The surface that this minibinder covers is made almost entirely of loops. They belong to a bacterial dinitrogenase iron-molybdenum cofactor biosynthesis domain-containing protein, and they present a phenylalanine, a stretch containing serine and leucine, and a patch of histidine and arginine. All structures and outcomes here are computed, and none has been checked by experiment.

Target sequence: MIQTCSFGLLVIDGKNYTSDLIIYPDGHVEDHWRRQRGHRLSSDDIDKLIKSDPEIIVAGTGISGLMKPEKTLLTLLDYKAIEFIFEPNKKAIKIYNRLYPKKRVGACFHLTC

Starting binder: HPGLSPEEREELKKREKKQLVRNIRKEAGSMLDWLYEEVKEKGEEGELTVEALEEIFDRFESGLKLFREAAIETLRAIN

Folding the sequences together gives this model.
């Protein structure tokens, strides 16, 4: 459960995270996640998450909501029937918390510049 | 945290405000980098039209509104 989000901080199950991160469907958190381009999200950036076969991926697009998924990622997720939700971090956290008890949900969050 | 003295609570607020200021600087810098990258990309593609520039700035303005809301909400939670 994601408990709070503020500038550069995400609290997940009582643990503080200050770097970009991925949450896998089994609840494992990979921190120090890096993207090839800072404001783009590609399939390569979340390849391991996609291969974990989630029902839904929730992507936080940052505090200002400026991260943009690549069109090829959208096409791939549609082909694999993985629902993809991307929203500014505050909204993405609310969606993630609502969904993760009910579905196999993966997530990725852009916390830093 | 519950259990802090008044002096300890005030010191925590000062530290949290300093961190907020640093985070505002970081987010502002990231937004300016985004703006430059979007305009540059349109220019390189030969697609820098008035409409494209308007869309880029509309997106930037929407992002700035979210940034402002997050900064204000964070400050209120500190105080």
């Amino acid at each position: 459960m994601i408990q709070t989000c503020s500038f550069g901080l995400l609290v997940i199950d009582g643990k503080n995270y200050t770097s970009d991160l991925i949450i896998y469907p089994d609840g494992h958190v990979e921190d120090h996640w890096r993207r090839q381009r800072g404001h783009r999200l590609s399939s390569d950036d979340i390849d391991k998450l996609i291969k974990s076969d989630p029902e839904i991926i929730v992507a936080g697009t940052g505090i200002s909501g400026l991260m943009k998924p690549e069109k090829t990622l959208l096409t791939l997720l549609d082909y694999k029937a993985i629902e993809f939700i991307f929203e500014p971090n505050k909204k993405a956290i609310k969606i993630y918390n609502r969904l993760y008890p009910k579905k196999r949900v993966g997530a990725c969050f852009h916390l830093t510049c | 945290h519950p259990g802090l003295s008044p002096e300890e609570r005030e010191e925590l607020k000062k530290r949290e405000k300093k961190q907020l200021v640093r985070n505002i600087r970081k987010e502002a810098g990231s937004m300016l980098d985004w703006l430059y990258e979007e305009v540059k990309e349109k220019g390189e593609e030969g697609e820098l039209t008035v409409e494209a520039l308007e869309e880029i700035f509309d997106r930037f303005e929407s992002g700035l509104k979210l940034f402002r809301e997050a900064a204000i909400e964070t400050l209120r939670a500190i105080n």

Two binder helices lie across these loops. Binder L20, N23, E27, F67, A70 and A71 surround target F7. Binder E27 also hydrogen-bonds to target S64, while binder M31 and W34 rest against target L66. Binder E38 and E41 form salt bridges with target R40, as binder E73 does with target K90.

Each design makes swaps in the binder and is compared with the parent sequence, meaning the best one so far.

## Design 1: E38F/A70Y

E38F/A70Y is strongly disfavored by the calculation. The first swap removes a salt bridge to target R40, and the second puts a large ring where a methyl group met target F7. Crowding near F7 is plausible, but the variant cannot be placed reliably on the target, so its new contacts are unknown.

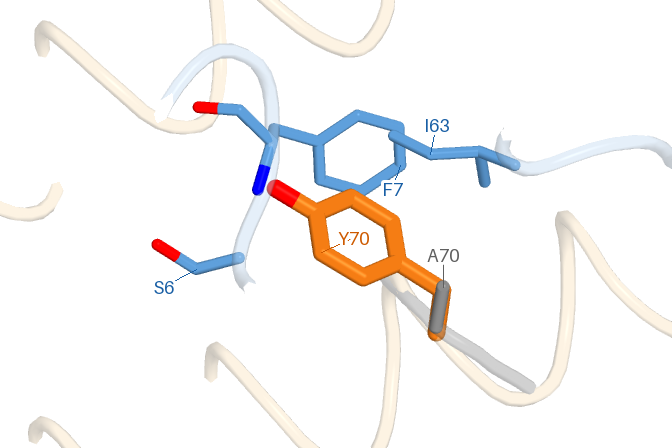
A70Y laid onto the parent's pose near target S6, F7 and I63, with the old side chain gray, the new one orange and target residues blue. Each close-up shows one of several predicted models, with close polar atoms joined by dashes; only those that persist from model to model count as bonds in the text.

## Design 2: E27L/A70G

The calculation disfavors E27L/A70G. Binder E27 lies against target F7 while hydrogen-bonding to target S64, and leucine could do only the first job. Glycine removes binder A70's methyl contact with F7 and tends to loosen helices. No dependable complex emerges, and either swap could be responsible.

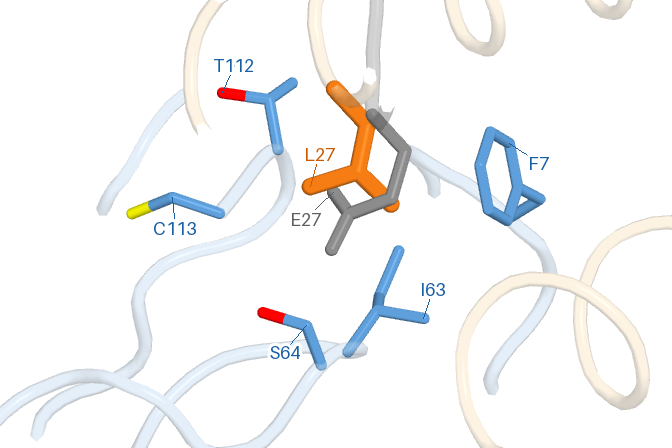
E27L beside target F7, I63 and S64.

## Design 3: E27V/E73V

E27V/E73V is also disfavored, and the binder's placement is uncertain. Valine can supply neither the hydrogen bond to target S64 nor the salt bridge to target K90. Its branched side chain also suits a helix less well than glutamate does, which may add to the cost.

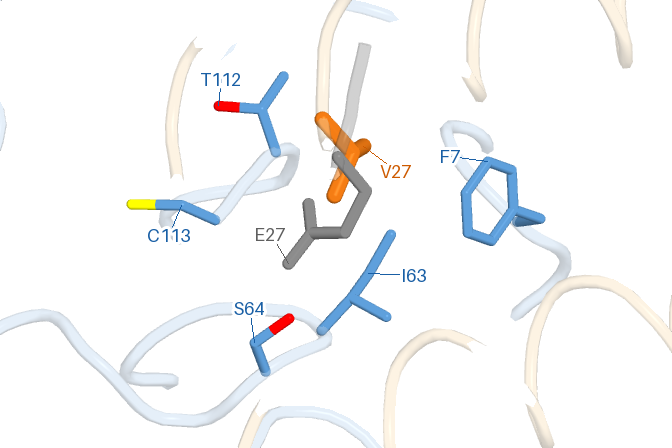
E27V with target F7, S64 and C113.

## Design 4: E38Y/R59Q

With E38Y/R59Q, the calculation has no clear preference. Binder Y38 gives up the salt bridge but hydrogen-bonds to target R40 and the backbone of target H39, and lies against target R40 and K68. Binder Q59 bonds to K68, where arginine reached the backbone of target G65. Binder S30 also loses its hydrogen bond to H39. Gains and losses appear to cancel, and the parent sequence is retained.

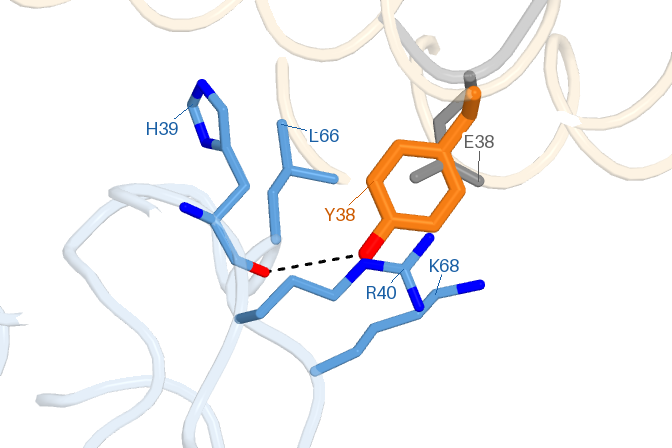
E38Y among target H39, R40, L66 and K68.

## Design 5: E27D/E73Q

The pair E27D/E73Q is disfavored. Aspartate keeps binder E27's charge but is one carbon shorter, perhaps too short to span target F7 and S64. Glutamine keeps binder E73's length but lacks the charge that paired with target K90. Without a reliable model, these explanations cannot be separated.

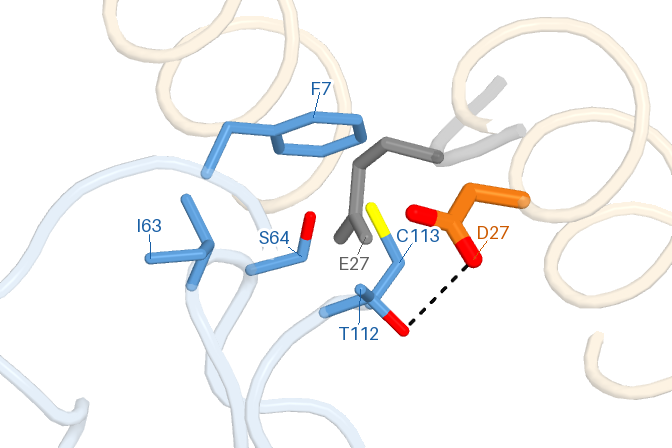
E27D near target F7, I63 and S64.

## Design 6: G63Q/L66M

The calculation strongly disfavors G63Q/L66M. Binder G63 only grazes target S64, and binder L66 sits against target S64 and P88. Glutamine may not fit where there was no side chain, and flexible methionine may fill leucine's place poorly, although no trustworthy structure is available to show either effect.

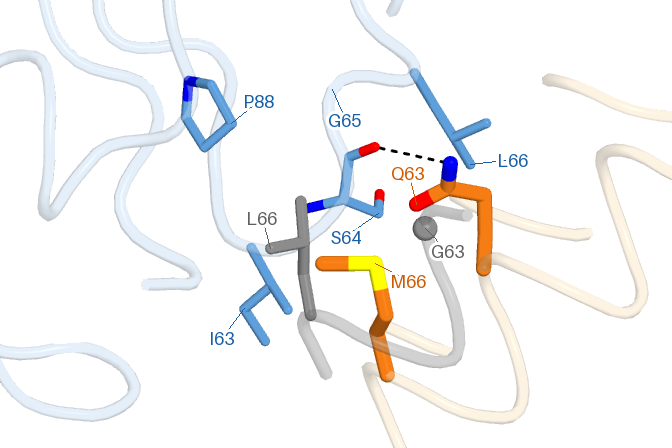
G63Q and L66M facing target S64, G65 and P88.

## Design 7: E37Y/E41L

E37Y/E41L is disfavored and leaves the binding mode unresolved. In the parent sequence, E37 hydrogen-bonds to target H39 and E41 pairs with target R40. Removing both acids probably makes this end of the helix a poorer match for the basic loop.

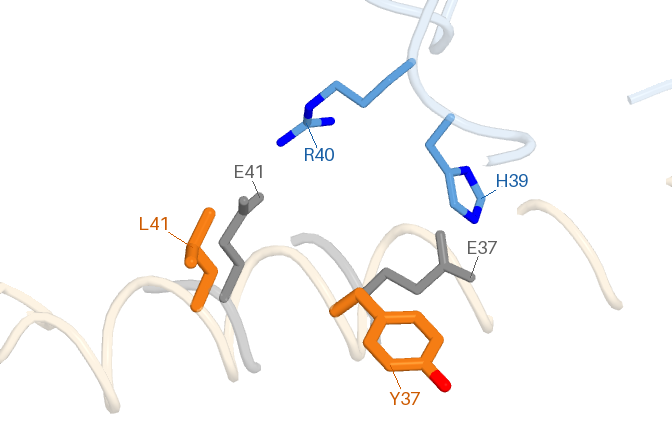
E37Y and E41L beside target H39 and R40.

## Design 8: M31N/E38F

M31N/E38F is favored by the calculation. Where methionine simply touched target S64 and L66, binder N31 hydrogen-bonds to the serine and still meets the leucine. Binder F38 trades a salt bridge for packing against target R40 and K68, whose long side chains offer a ring plenty of surface. Binder S30's hydrogen bond to target H39 is lost.

Neither swap can take sole credit, though the result points toward A70Y as the trouble in design 1. Both swaps enter the parent sequence.

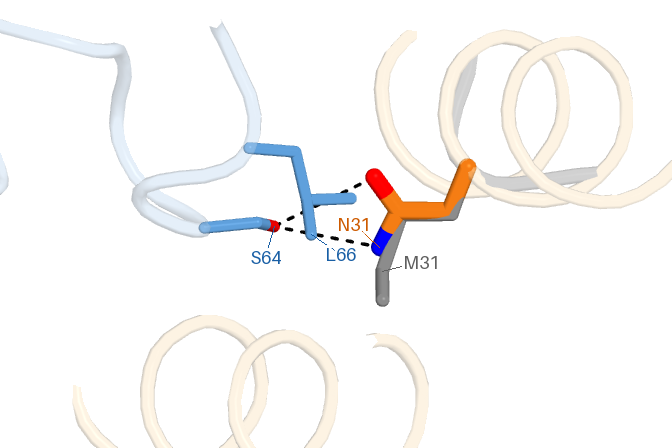
M31N next to target S64 and L66.

## Design 9: Q19M/S30T

The calculation strongly favors Q19M/S30T. Binder position 19 has no persistent target contact before or after. Binder S30 rested on target C113, whereas T30 only brushes target H110 and C113, so the direct contacts do not explain the gain.

A larger change appears a helical turn away. Binder W34 loses its hydrogen bond to the backbone of target L66 and gains packing against target G38, M67 and H110. The swaps may help this ring settle among the loops, though their separate roles are unknown. Both are carried forward, joining M31N/E38F in the parent sequence.

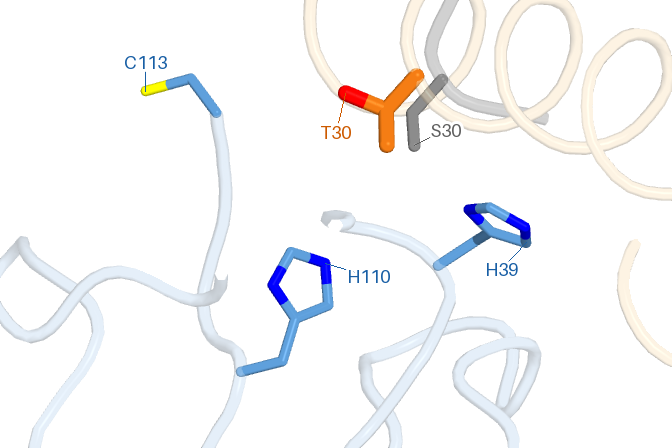
S30T with target H39, H110 and C113.

## Design 10: L20K/N31H

Against the new parent sequence, L20K/N31H is strongly disfavored, with no well-defined complex. Lysine brings a charge to the spot where binder L20 made a nonpolar contact with target F7. Histidine is bulkier than asparagine and may be unable to reproduce binder N31's hydrogen bond to target S64.

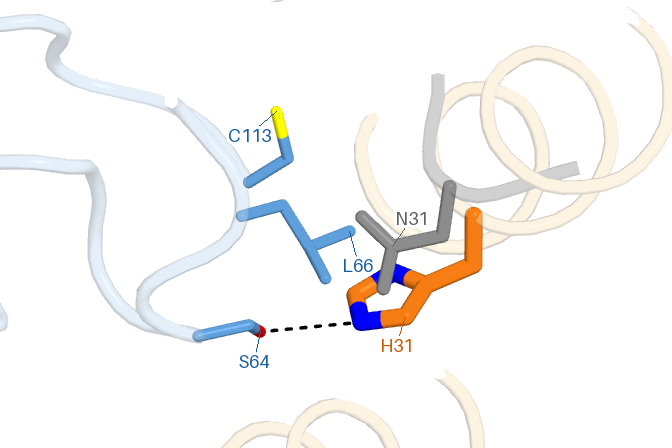
N31H near target S64, L66 and C113.

## Design 11: F67M/A70I

F67M/A70I is heavily disfavored. Binder F67 and A70 both contact target F7, and the swaps remove an aromatic partner while enlarging a small neighbor. The new arrangement is uncertain, but since both replacements are hydrophobic, shape seems to matter here as well as nonpolar character.

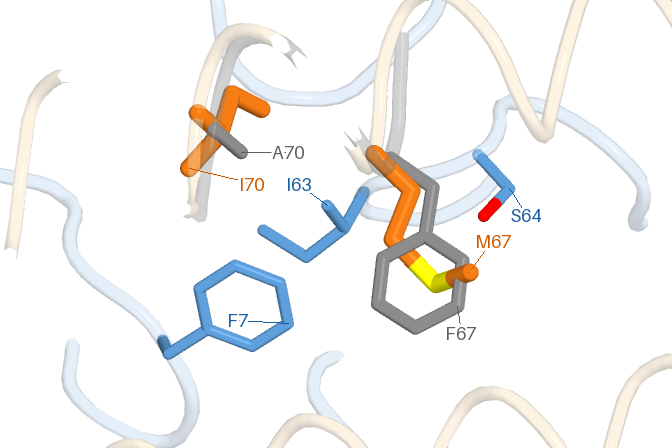
F67M and A70I laid onto the parent's pose, with target F7, I63 and S64.

## Design 12: E41K/L66N

The calculation disfavors E41K/L66N by a wide margin and finds no convincing placement. In the parent sequence, E41 now forms salt bridges with target R37 and R40 and hydrogen-bonds to target H39. Lysine would probably be repelled there. Asparagine, meanwhile, puts a polar amide where binder L66 met target S64 and P88.

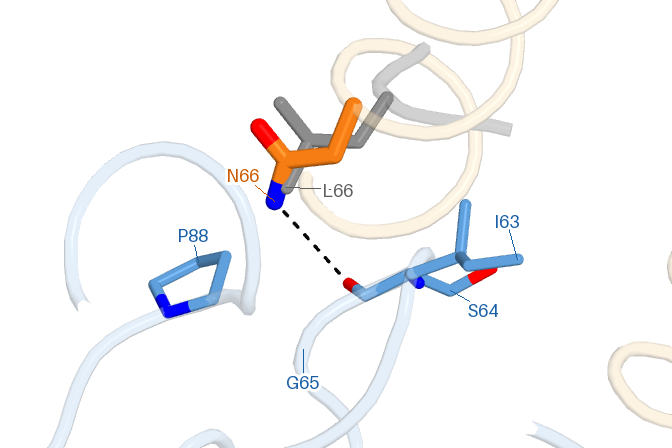
L66N opposite target I63, S64, G65 and P88.

## Design 13: F60L/A71P

F60L/A71P is strongly disfavored. Binder F60 touches target L66, which a smaller leucine may not reach. Binder A71 has only a glancing contact with target F7, but proline lacks the backbone hydrogen a helix needs and could distort the second helix. The modelled complex is too uncertain to confirm either idea.

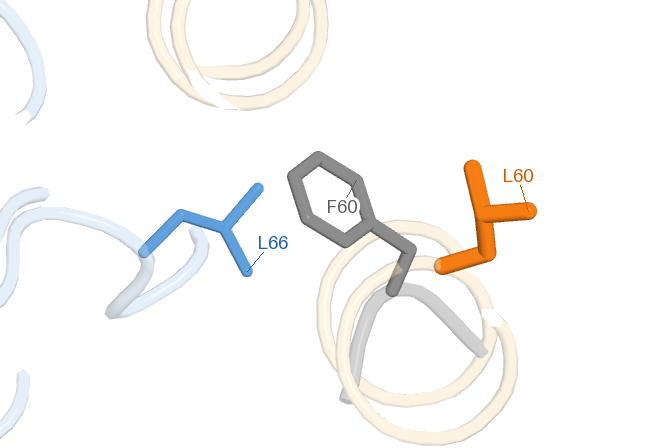
F60L laid onto the parent's pose beside target L66.

## Design 14: L20R/E37G

L20R/E37G is likewise heavily disfavored, and no reliable structure results. As in design 10, a positive charge replaces the binder leucine beside target F7. Glycine also removes binder E37's contact with target H39 and may weaken the helix, so the charge need not be the only cause.

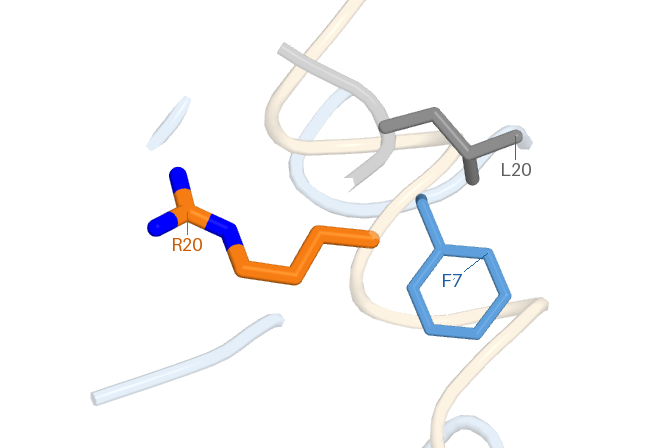
L20R laid onto the parent's pose next to target F7.

## Design 15: E27Q/L66E

The calculation strongly disfavors E27Q/L66E. Binder E27 hydrogen-bonds to both the side chain and backbone of target S64, a pattern an amide may not sustain. Glutamate at binder position 66 would set a charge against the nonpolar ring of target P88. Both are inferences from the parent, because the variant's position is unresolved.

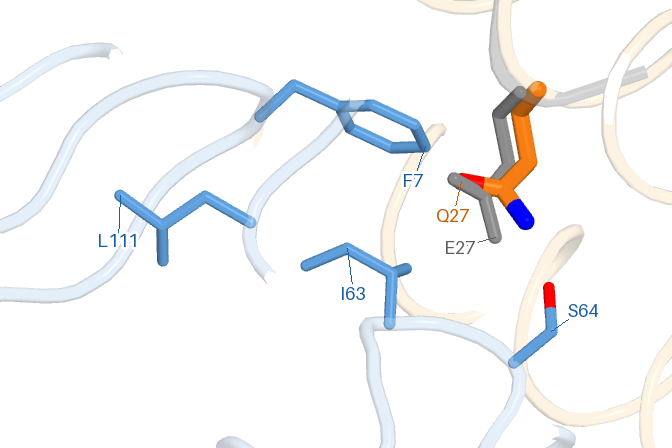
E27Q laid onto the parent's pose, with target F7, I63, S64 and L111.

## Design 16: F38E/L66F

F38E/L66F is disfavored by a large margin. Binder E38 regains its salt bridge to target R40 at the expense of the ring's packing against target H39, R40 and K68. Binder F66 meets target S64 and P88, as leucine did.

Elsewhere, binder W34 recovers its hydrogen bond to the backbone of target L66 and loses contact with target G38, M67 and H110. This reverses the shift seen in design 9 and suggests that broad packing is worth more here than the restored polar bonds.

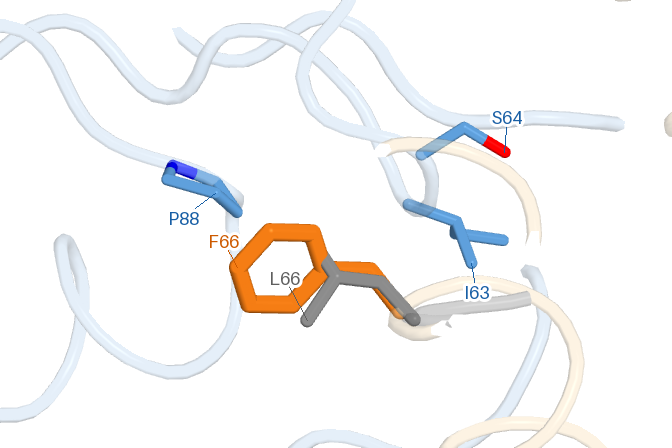
L66F beside target I63, S64 and P88.

## Design 17: N31D/F38S

The calculation heavily disfavors N31D/F38S. Binder D31 keeps asparagine's contacts with target S64 and L66, but binder S38 scarcely reaches target K68. Binder W34 reverts just as in design 16. New hydrogen bonds, from the backbone of binder G63 to target S64 and from binder T74 to the backbone of target F7, do not compensate. Designs 16 and 17 both remove binder F38, so its ring may help support W34's wider packing.

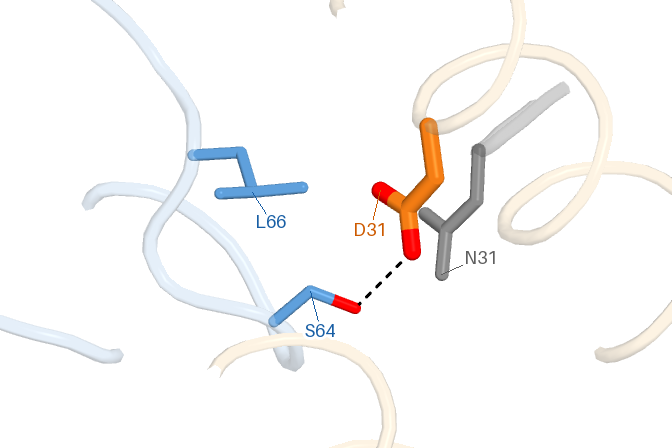
N31D with target S64 and L66.

## Design 18: E41I/R59S

E41I/R59S is strongly disfavored and yields no dependable complex. Isoleucine cannot form binder E41's salt bridges with target R37 and R40. Serine is probably too short to replace binder R59, which in the parent sequence hydrogen-bonds to the backbone of target L66.

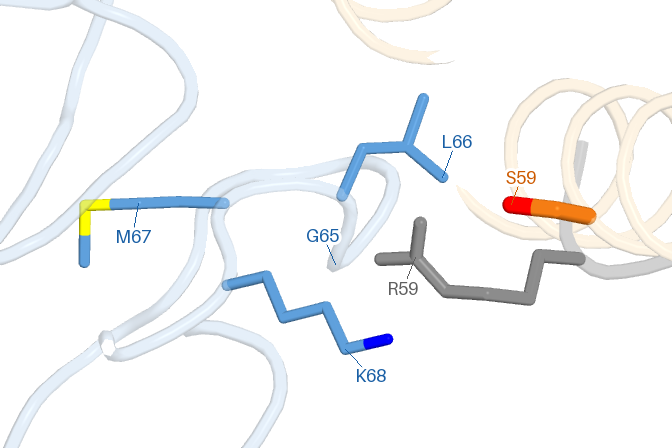
R59S laid onto the parent's pose near target G65, L66, M67 and K68.

## What the target asks of a binder

The best sequence is design 9, which carries Q19M/S30T/M31N/E38F. The calculation strongly favors it over the starting binder and predicts its interface with confidence.

Final binder: HPGLSPEEREELKKREKKMLVRNIRKEAGTNLDWLYEFVKEKGEEGELTVEALEEIFDRFESGLKLFREAAIETLRAIN

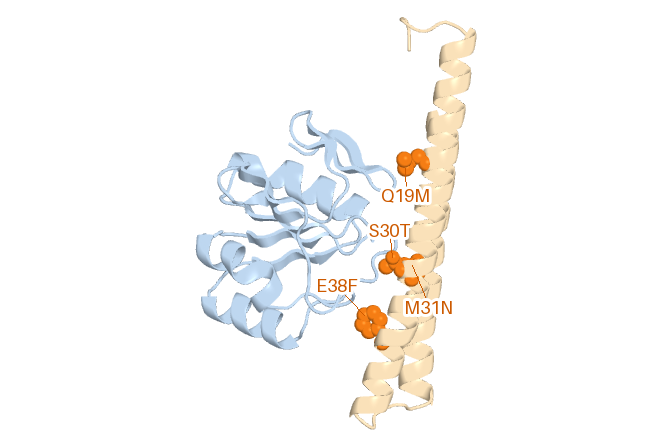
The whole final complex, with the target pale blue, the binder pale orange and the Q19M/S30T/M31N/E38F side chains as orange spheres.

Because the swaps came in pairs, preferences at single positions remain inferences. Around target F7, the predictions favor a close-fitting, largely nonpolar cradle of binder L20, F67, a small A70 and T74, with binder N23 bonding to the target backbone. At target S64 they favor hydrogen-bonding partners of suitable length, namely glutamate at binder position 27 and asparagine at 31. Nearby, binder L66 covers target P88, while binder F60 and R59 meet target L66 through packing and a backbone hydrogen bond, respectively.

Around target H39, the predictions favor a mixture of rings and acids. Binder W34 and F38 provide broad packing, binder E37 lies against the histidine, and binder E41 pairs with target R37 and R40. Binder E73 supplies another acid opposite target K90. Binder M19 and T30 are favored together despite having little direct contact.

The predictions weigh against designs that put charge at binder positions 20 or 66, add bulk at 63 or 70, replace the glutamates at 27 or 41, remove the ring at 38, or introduce glycine or proline into the contacting helices.